The target is an XRE family transcriptional regulator from Enterobacterales, or possibly one domain of it. Its binding site spans helices and neighbouring loops, and the binder is a nanobody of 115 residues.

Target sequence: MKNKIEVSSGNVYEDLDLPDSTTMFLKAQLASKITDIIKDNHYTQNQAAEILGIPQSKLSGLMRGQFRGVSELKMMECLLRLGLDVEIVVREQSSEKKSSSLIPRVIFA

Starting nanobody: QVQLVESGGGLVQAGGSLRLSCAASGFISIPVLTAWYRQAPGKEREWVAAIVVFDGEIKYADSVKGRFTISRDNAKNTVYLQMNSLKPEDTAVYYCYVQTYREYWGQGTQVTVSA

Predicted starting complex, target first:
Amino acid sequence: MKNKIEVSSGNVYEDLDLPDSTTMFLKAQLASKITDIIKDNHYTQNQAAEILGIPQSKLSGLMRGQFRGVSELKMMECLLRLGLDVEIVVREQSSEKKSSSLIPRVIFA
Amino acid sequence: QVQLVESGGGLVQAGGSLRLSCAASGFISIPVLTAWYRQAPGKEREWVAAIVVFDGEIKYADSVKGRFTISRDNAKNTVYLQMNSLKPEDTAVYYCYVQTYREYWGQGTQVTVSA
């Protein structure tokens, strides 16, 4: 039976049936940005860990994609320490937005 | 700034093979996840294959398992989709998807499989 539809929901993690799909998209965005800023500034992992206030081993894991166990709040704090402002804006959903997965997302200006 | 460019599409007879490539036109952050999607005429876009880059998990849609292989060349920052044993049902525009802190979509490459 071919009623199973592999249509994109707007959340790749949900499409792939990956665990914690609601939060993984957001965490991936935050971890990716942290990693980019560290690399763009050419910090060593030790330097970056000192800036972020976390152990180097935890930073190393985060940069390799081991971010499932790191809270969103902790990653927002890391971004603040790296010099970014973080604001949470809550808006009404557009009535034209399809009934896709309801997940939080980060917009990087 | 960053644009994904797909290539390798074309017309092929059923049973044939094609290899799609996806490369960034400029600097791109290290991907967290890469995927191929496709959209046939009159149908919604659907995922086909994906690499969850940081843990190395590779996933395929049931309709392509055993026929398609996704791979990544880290040195060239290029994602490939090897498509073997192609069927007319595989006819679609194929799109590259990359997630970093942003989402990137390519403009698509047409694959047409004739009976």
């Amino acid at each position: 039976m071919k009623n199973k539809i592999e249509v994109s929901s707007g959340n790749v993690y949900e499409d792939l049936d990956l665990p914690d799909s609601t939060t993984m998209f957001l965490k991936a965005q935050l971890a990716s940005k942290i990693t980019d800023i560290i690399k763009d500034n050419h910090y060593t992992q030790n330097q970056a860990a000192e800036i972020l206030g976390i152990p180097q081993s935890k930073l190393s894991g985060l940069m390799r994609g081991q971010f499932r166990g790191v809270s969103e709040l902790k990653m927002m704090e890391c971004l603040l320490r790296l010099g970014l402002d973080v604001e949470i804006v809550v808006r009404e959903q557009s009535s034209e937005k399809k009934s896709s997965s309801l997940i939080p997302r980060v917009i990087f200006a | 700034q960053v644009q994904l460019v797909e290539s390798g599409g074309g017309l092929v007879q059923a049973g044939g093979s094609l290899r799609l490539s996806c490369a960034a036109s400029g600097f791109i952050s290290i991907p967290v996840l890469t995927a191929w999607y496709r959209q046939a005429p009159g149908k919604e876009r659907e995922w086909v294959a994906a690499i969850v880059v940081f843990d190395g998990e590779i996933k395929y849609a049931d309709s392509v398992k055993g026929r398609f292989t996704i791979s990544r060349d880290n040195a060239k920052n290029t994602v490939y989709l090897q498509m073997n044993s192609l069927k007319p049902e595989d006819t679609a525009v194929y799109y590259c998807y990359v997630q970093t802190y942003r989402e990137y979509w390519g403009q698509g490459t047409q694959v047409t499989v004739s009976a």

Numbering runs sequentially along each chain, not by an antibody scheme. All structures here are predicted, and the binding outcomes are computed from them rather than measured. Each variant is built on the current lead and compared with it, beginning with the starting nanobody. Edits always name binder residues.

## Variant 1: Y101M

Could Y101M in CDR3 boost binding to the target? No, predicted binding falls sharply.

The tyrosine lies against target Q29, K33, D36 and F108, and its backbone hydrogen-bonds to Q29 and S32. With methionine, the binder cannot be placed reliably. A flexible chain may be a poor substitute for the broad ring here.

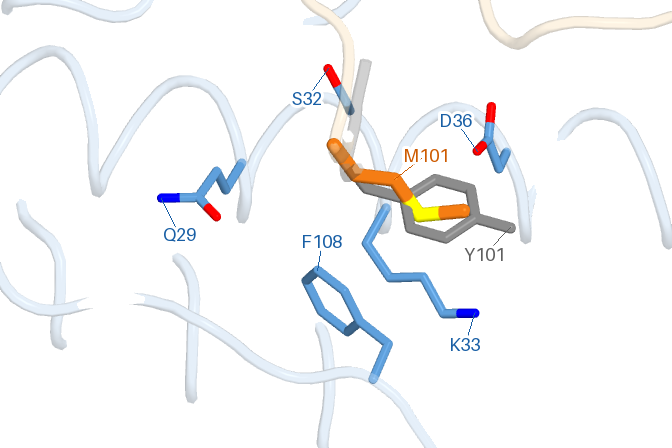
Y101M beside target Q29, K33, D36 and F108, with the old side chain gray, the new one orange and target residues blue. The close-ups each come from a single predicted structure, whose polar contacts are dashed; the discussion ignores those that don't recur across predictions.

## Variant 2: A50W and Y97F

Suppose A50W in CDR2 and Y97F in CDR3 are introduced. What happens to binding? It probably weakens.

Tryptophan reaches beyond target L16 to L18, while phenylalanine keeps the contact with target V12. However, the binder shifts, and its framework W47 loses hold of target D15. The added bulk may be responsible, though neither edit is tested alone.

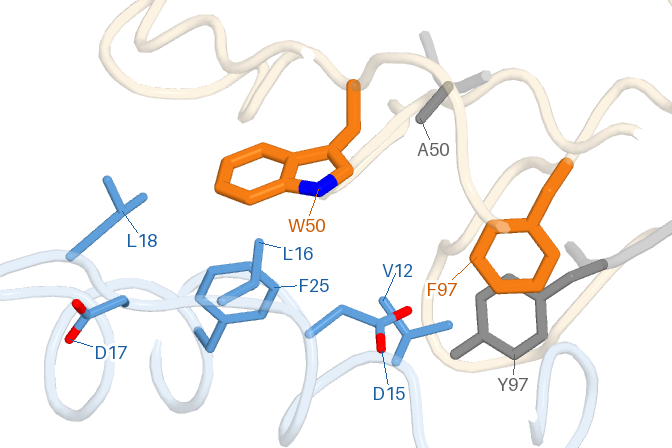
A50W and Y97F with target V12, D15, L16 and L18.

## Variant 3: Q99Y and Y101Q

Do Q99Y and Y101Q, both in CDR3, strengthen binding? No, it is predicted to be much weaker.

Y99 still touches target F25 but lacks the glutamine's hydrogen bonds to target Y13 and the F25 backbone. Q101 hydrogen-bonds to target S32 and D36 but leaves Q29. The new polar contacts apparently do not repay the losses.

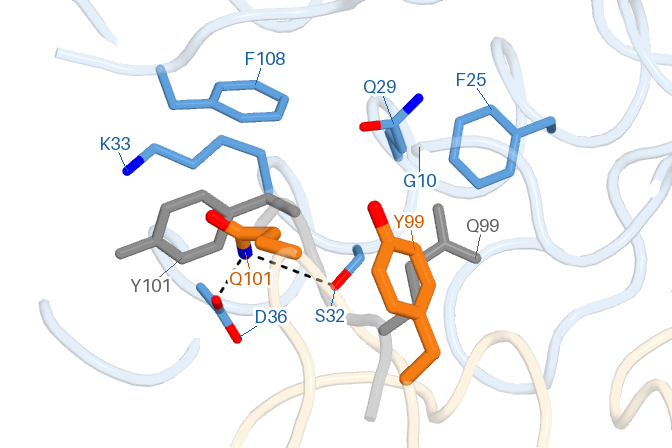
Q99Y and Y101Q with target F25, Q29, S32 and D36.

## Variant 4: A50V

Does A50V give better affinity than the current lead has? No, predicted affinity is poorer.

Valine touches target V12 as well as L16, but the binder moves and its W47 loses the hydrogen bond to the target D15 backbone. Tryptophan accompanied the same loss, suggesting that position 50 has little room to spare.

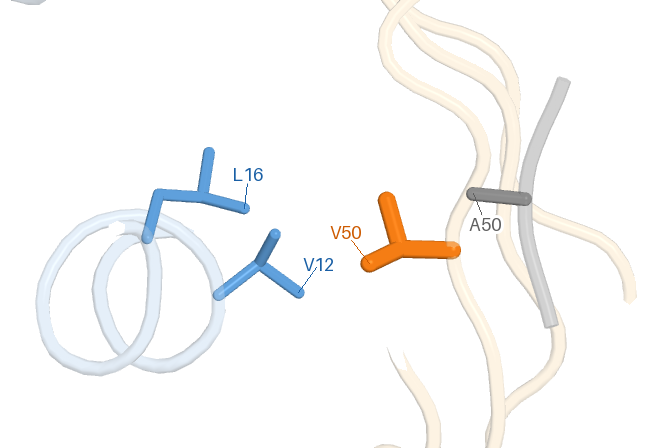
A50V beside target V12 and L16.

## Variant 5: Q99M and Y101I

In the model, do Q99M and Y101I tighten or loosen the complex? They loosen it greatly.

Methionine stays against target F25 but cannot reproduce the glutamine's hydrogen bonds. Isoleucine touches only target S32, giving up the tyrosine's wide footprint and backbone hydrogen bonds. The pairing leaves each edit's share uncertain.

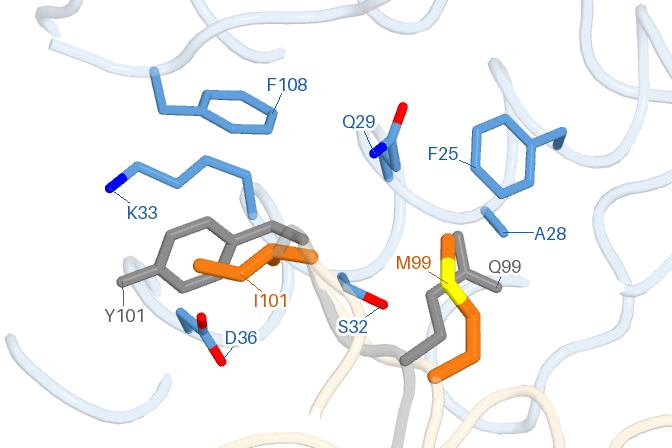
Q99M and Y101I with target F25, Q29, S32 and F108.

## Variant 6: V32I

Is the V32I variant, edited in CDR1, better, worse or tied? Worse, by prediction.

Valine touches target A28 and F67, whereas isoleucine keeps only A28. Binder R102 also loses its hydrogen bond to the target F108 backbone. The longer side chain seems to fit this nonpolar spot less well.

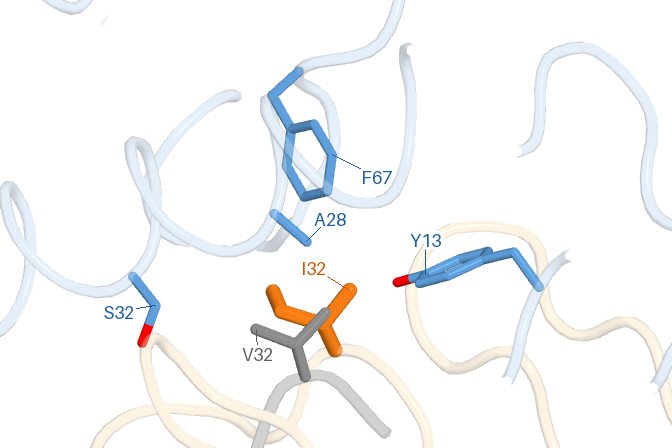
V32I near target A28 and F67.

## Variant 7: Y97N

Could Y97N boost binding? No, it likely reduces it.

The tyrosine ring rests against target V12, which the small, polar asparagine hardly reaches. The binder shifts and loses hydrogen bonds to the backbones of target D15 and F108. The ring probably helps seat the whole interface.

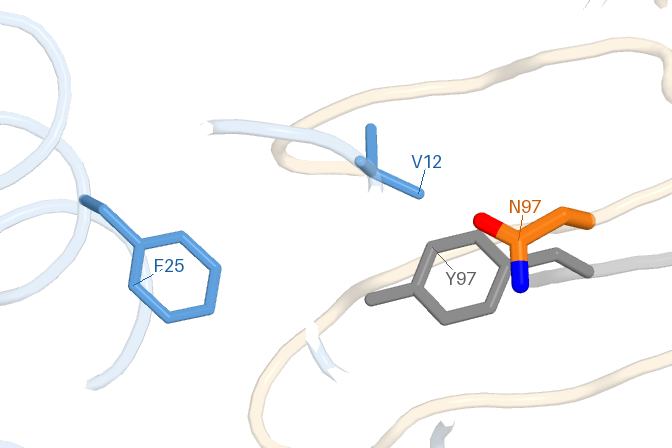
Y97N with target V12 and F25.

## Variant 8: S29D and L33F

Suppose CDR1 receives S29D and L33F. What happens to binding? It probably weakens a great deal.

Binder S29 hydrogen-bonds to target D36, and aspartate replaces that bond with two negative charges close together. F33 keeps target V12 but trades Y13 for L16. Binder E103 also loses its salt bridge to target R105. Repulsion is a plausible cause, though the larger ring may contribute.

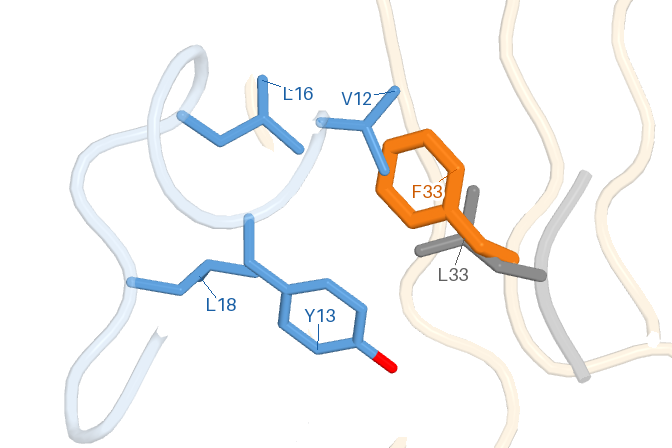
L33F among target V12, Y13, L16 and L18.

## Variant 9: Y101N and E103Y

Do Y101N and E103Y in CDR3 strengthen binding? No, modelled binding gets far weaker.

N101 retains only a backbone hydrogen bond to target S32. Y103 touches target Q29, giving up the glutamate's contact with F25 and its salt bridge to R105. A neutral ring cannot supply that charge pairing, which may explain part of the drop.

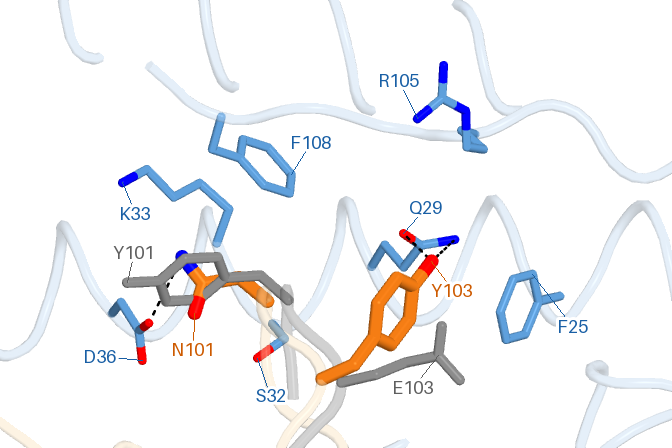
Y101N and E103Y with target F25, Q29, S32 and R105.

## Variant 10: F54G

Does F54G in CDR2 give better affinity than the current lead has? Yes, predicted affinity is better, and this variant becomes the current lead.

The phenylalanine's contacts with target G65 and F67 disappear, and the glycine backbone hydrogen-bonds to the backbone of target R64. Removing the ring and freeing the backbone may let the two loops approach more comfortably.

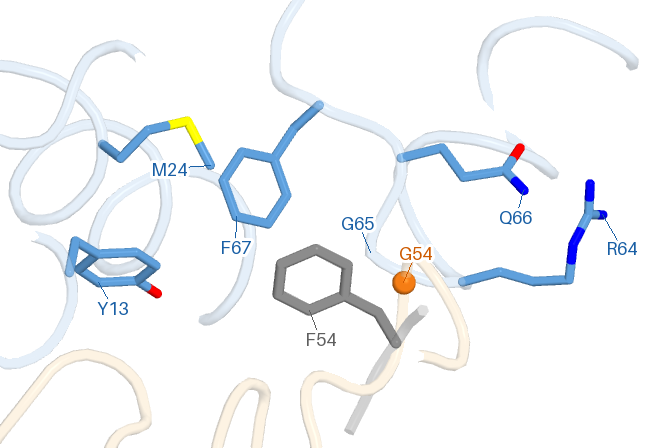
F54G beside target R64, G65 and F67.

## Variant 11: I28Y and L33R

In the model, do I28Y and L33R in CDR1 tighten or loosen the complex? They loosen it severely.

In the current lead, binder I28 lies against target D36 and D40, and binder L33 against target V12 and Y13. The variant has no dependable predicted placement. Burying arginine's charge in a nonpolar patch is likely costly, but the tyrosine could also be at fault.

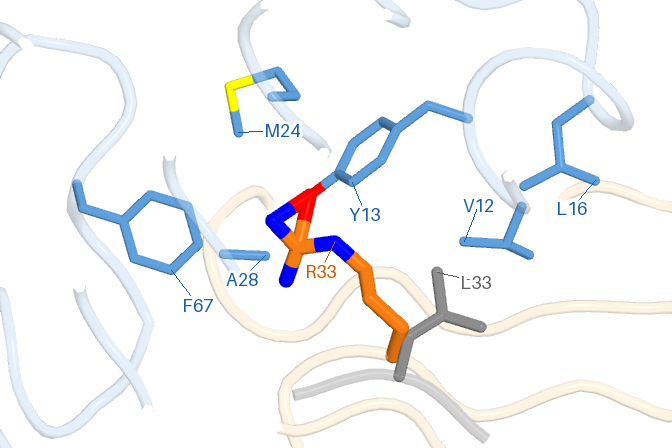
L33R among target V12, Y13, L16 and F67.

## Variant 12: D55E and T100H

Is the variant with D55E in CDR2 and T100H in CDR3 better, worse or tied? It is predicted to be better, and both edits are carried forward.

E55 preserves the salt bridge to target R68. Threonine only grazes the target helix, while histidine lies against S32 and D36 and hydrogen-bonds to D36. That extra reach is the likelier source of the gain, though it is not isolated. Binder Q99 meanwhile loses its hydrogen bonds.

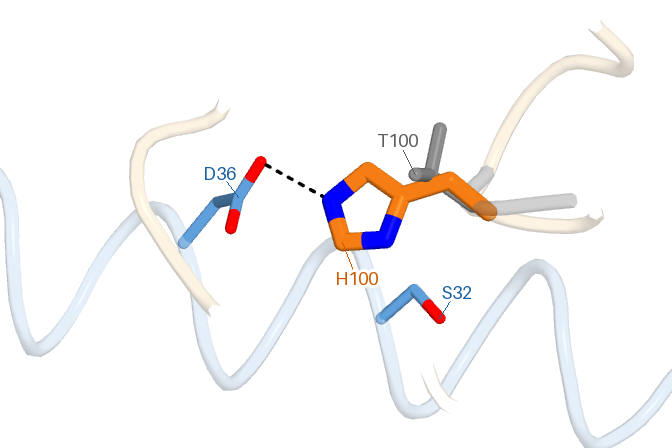
T100H beside target S32 and D36.

## Variant 13: L33S

Could L33S boost binding? No, it likely reduces it drastically.

Serine scarcely reaches target V12 and Y13. The binder shifts, gaining CDR2 contacts while its I28 leaves target D36, K39 and D40. This single edit suggests that nonpolar bulk at position 33 anchors the binder.

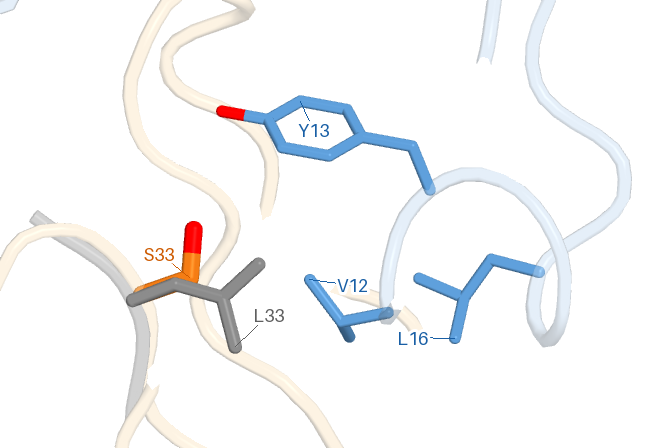
L33S facing target V12, Y13 and L16.

## Variant 14: V53L and Y101N

Suppose V53L in CDR2 and Y101N are introduced. What happens to binding? Probably little change, and neither edit is kept.

Leucine meets target R64 and G65, which valine only brushes. N101 loses target K33 but keeps F108 and the backbone hydrogen bond to Q29. Gain and loss may cancel, or binder H100 may now make the tyrosine less important.

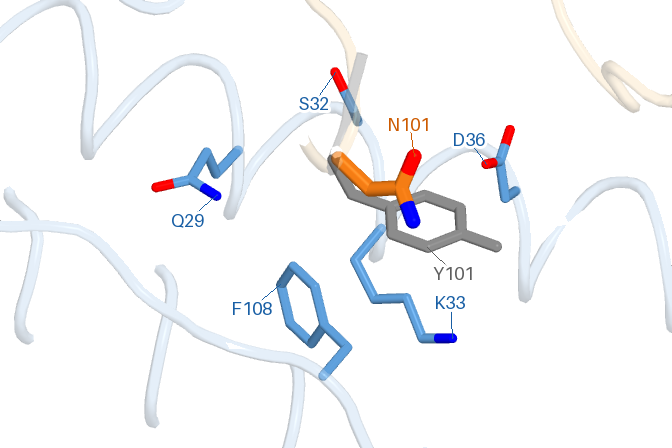
Y101N with target Q29, K33 and F108.

## Variant 15: G54Y and Y97P

Do G54Y and Y97P strengthen binding? No, predicted binding is far weaker.

In the current lead, binder G54 only skims the target's R64 to Q66 loop, and binder Y97 touches target V12. After the edits, no convincing arrangement emerges. Tyrosine restores bulk where removing it helped, while proline removes a useful ring and may distort the strand, so either could be responsible.

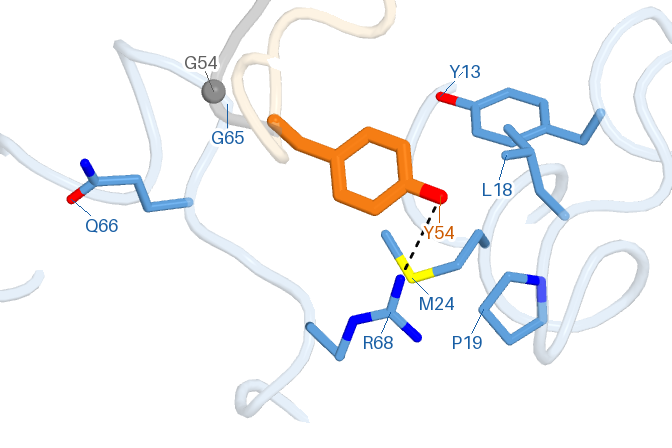
G54Y near target G65, Q66 and R68.

## Variant 16: Y101R and E103R

Do Y101R and E103R give better affinity than the current lead has? No, expected affinity is much poorer.

The binder's position becomes uncertain. The edits put positive charges where Y101 meets target K33 and where E103 pairs with target R105, so repulsion is a reasonable inference.

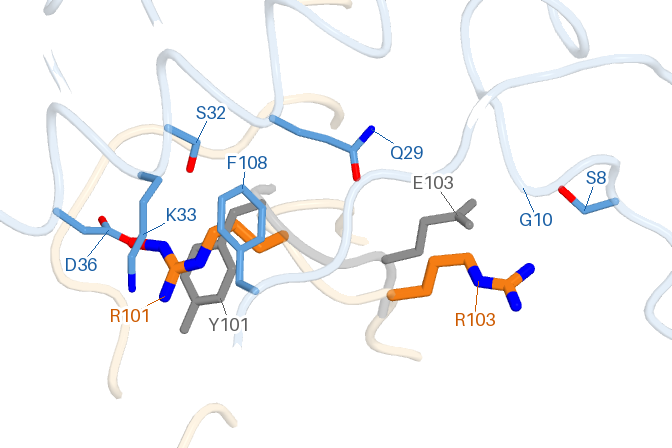
Y101R and E103R with target Q29, K33, D36 and F108.

## Variant 17: L33T and V52A

In the model, do L33T and V52A tighten or loosen the complex? They loosen it markedly.

Threonine keeps target V12 and hydrogen-bonds to Y13, while alanine in CDR2 largely gives up the valine's contact with target L18. Binder V32 also leaves target F67. Both edits shrink nonpolar side chains, and the new hydrogen bond apparently cannot compensate.

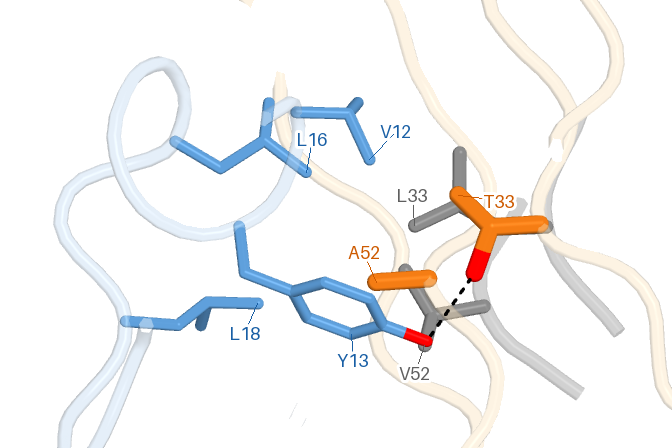
L33T and V52A with target V12, Y13, L16 and L18.

## Variant 18: L33I and Q99M

Is the variant with L33I and Q99M better, worse or tied? Better, by prediction, and it becomes the current lead.

Isoleucine holds target V12 and Y13 and adds L16. Methionine keeps target F25 and adds V12 and A28, so together they cover more nonpolar surface. Q99M fared badly alongside Y101I, but here the tyrosine remains and the glutamine has no hydrogen bonds left to lose. Neither edit can take sole credit.

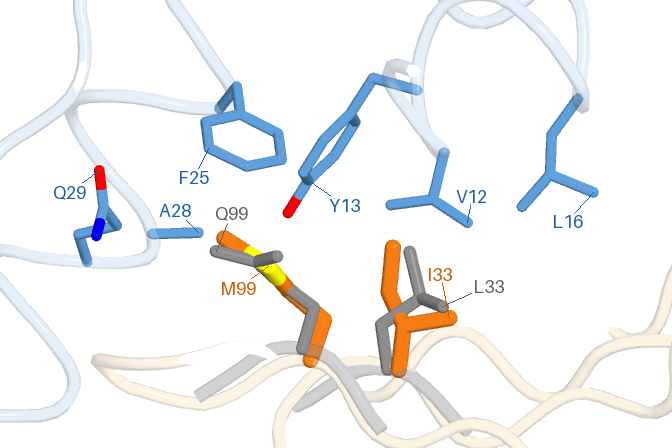
L33I and Q99M with target V12, Y13, L16, F25 and A28.

## The final design

The best design carries L33I, F54G, D55E, Q99M and T100H. It is predicted to bind far better than the start, with a confidently modelled interface.

Final sequence: QVQLVESGGGLVQAGGSLRLSCAASGFISIPVITAWYRQAPGKEREWVAAIVVGEGEIKYADSVKGRFTISRDNAKNTVYLQMNSLKPEDTAVYYCYVMHYREYWGQGTQVTVSA

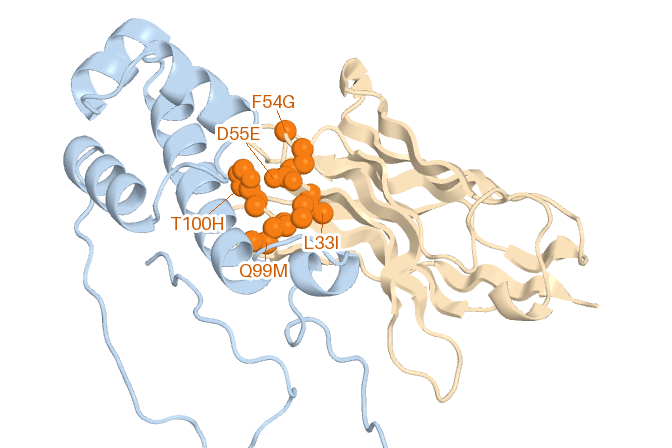
The final complex, with the target pale blue, the binder pale orange and side chains that differ from the start as orange spheres.

## What this target wants

The predictions favor close nonpolar cover of target V12, Y13, L16, L18, F25 and F67. On the binder, that means isoleucine or leucine at 33, valine at 32 and 52, a ring at 97 and, paired with I33, methionine at 99. Small residues are favored at two positions: alanine at 50, which appears to preserve binder W47's hold on target D15, and glycine at 54.

Around this patch, the favored designs offer matching polar partners. Binder S29 and H100 hydrogen-bond to target D36, while binder E55 and E103 pair with target R68 and R105. Tyrosine is the best-supported choice at 101, although asparagine ties in a variant that also has L53 and H100.

The predictions argue against small or polar residues at 33 and 97, added bulk at 32, 50 or 54, and like charges facing target D36, K33 or R105, though the evidence on charge comes only from paired edits.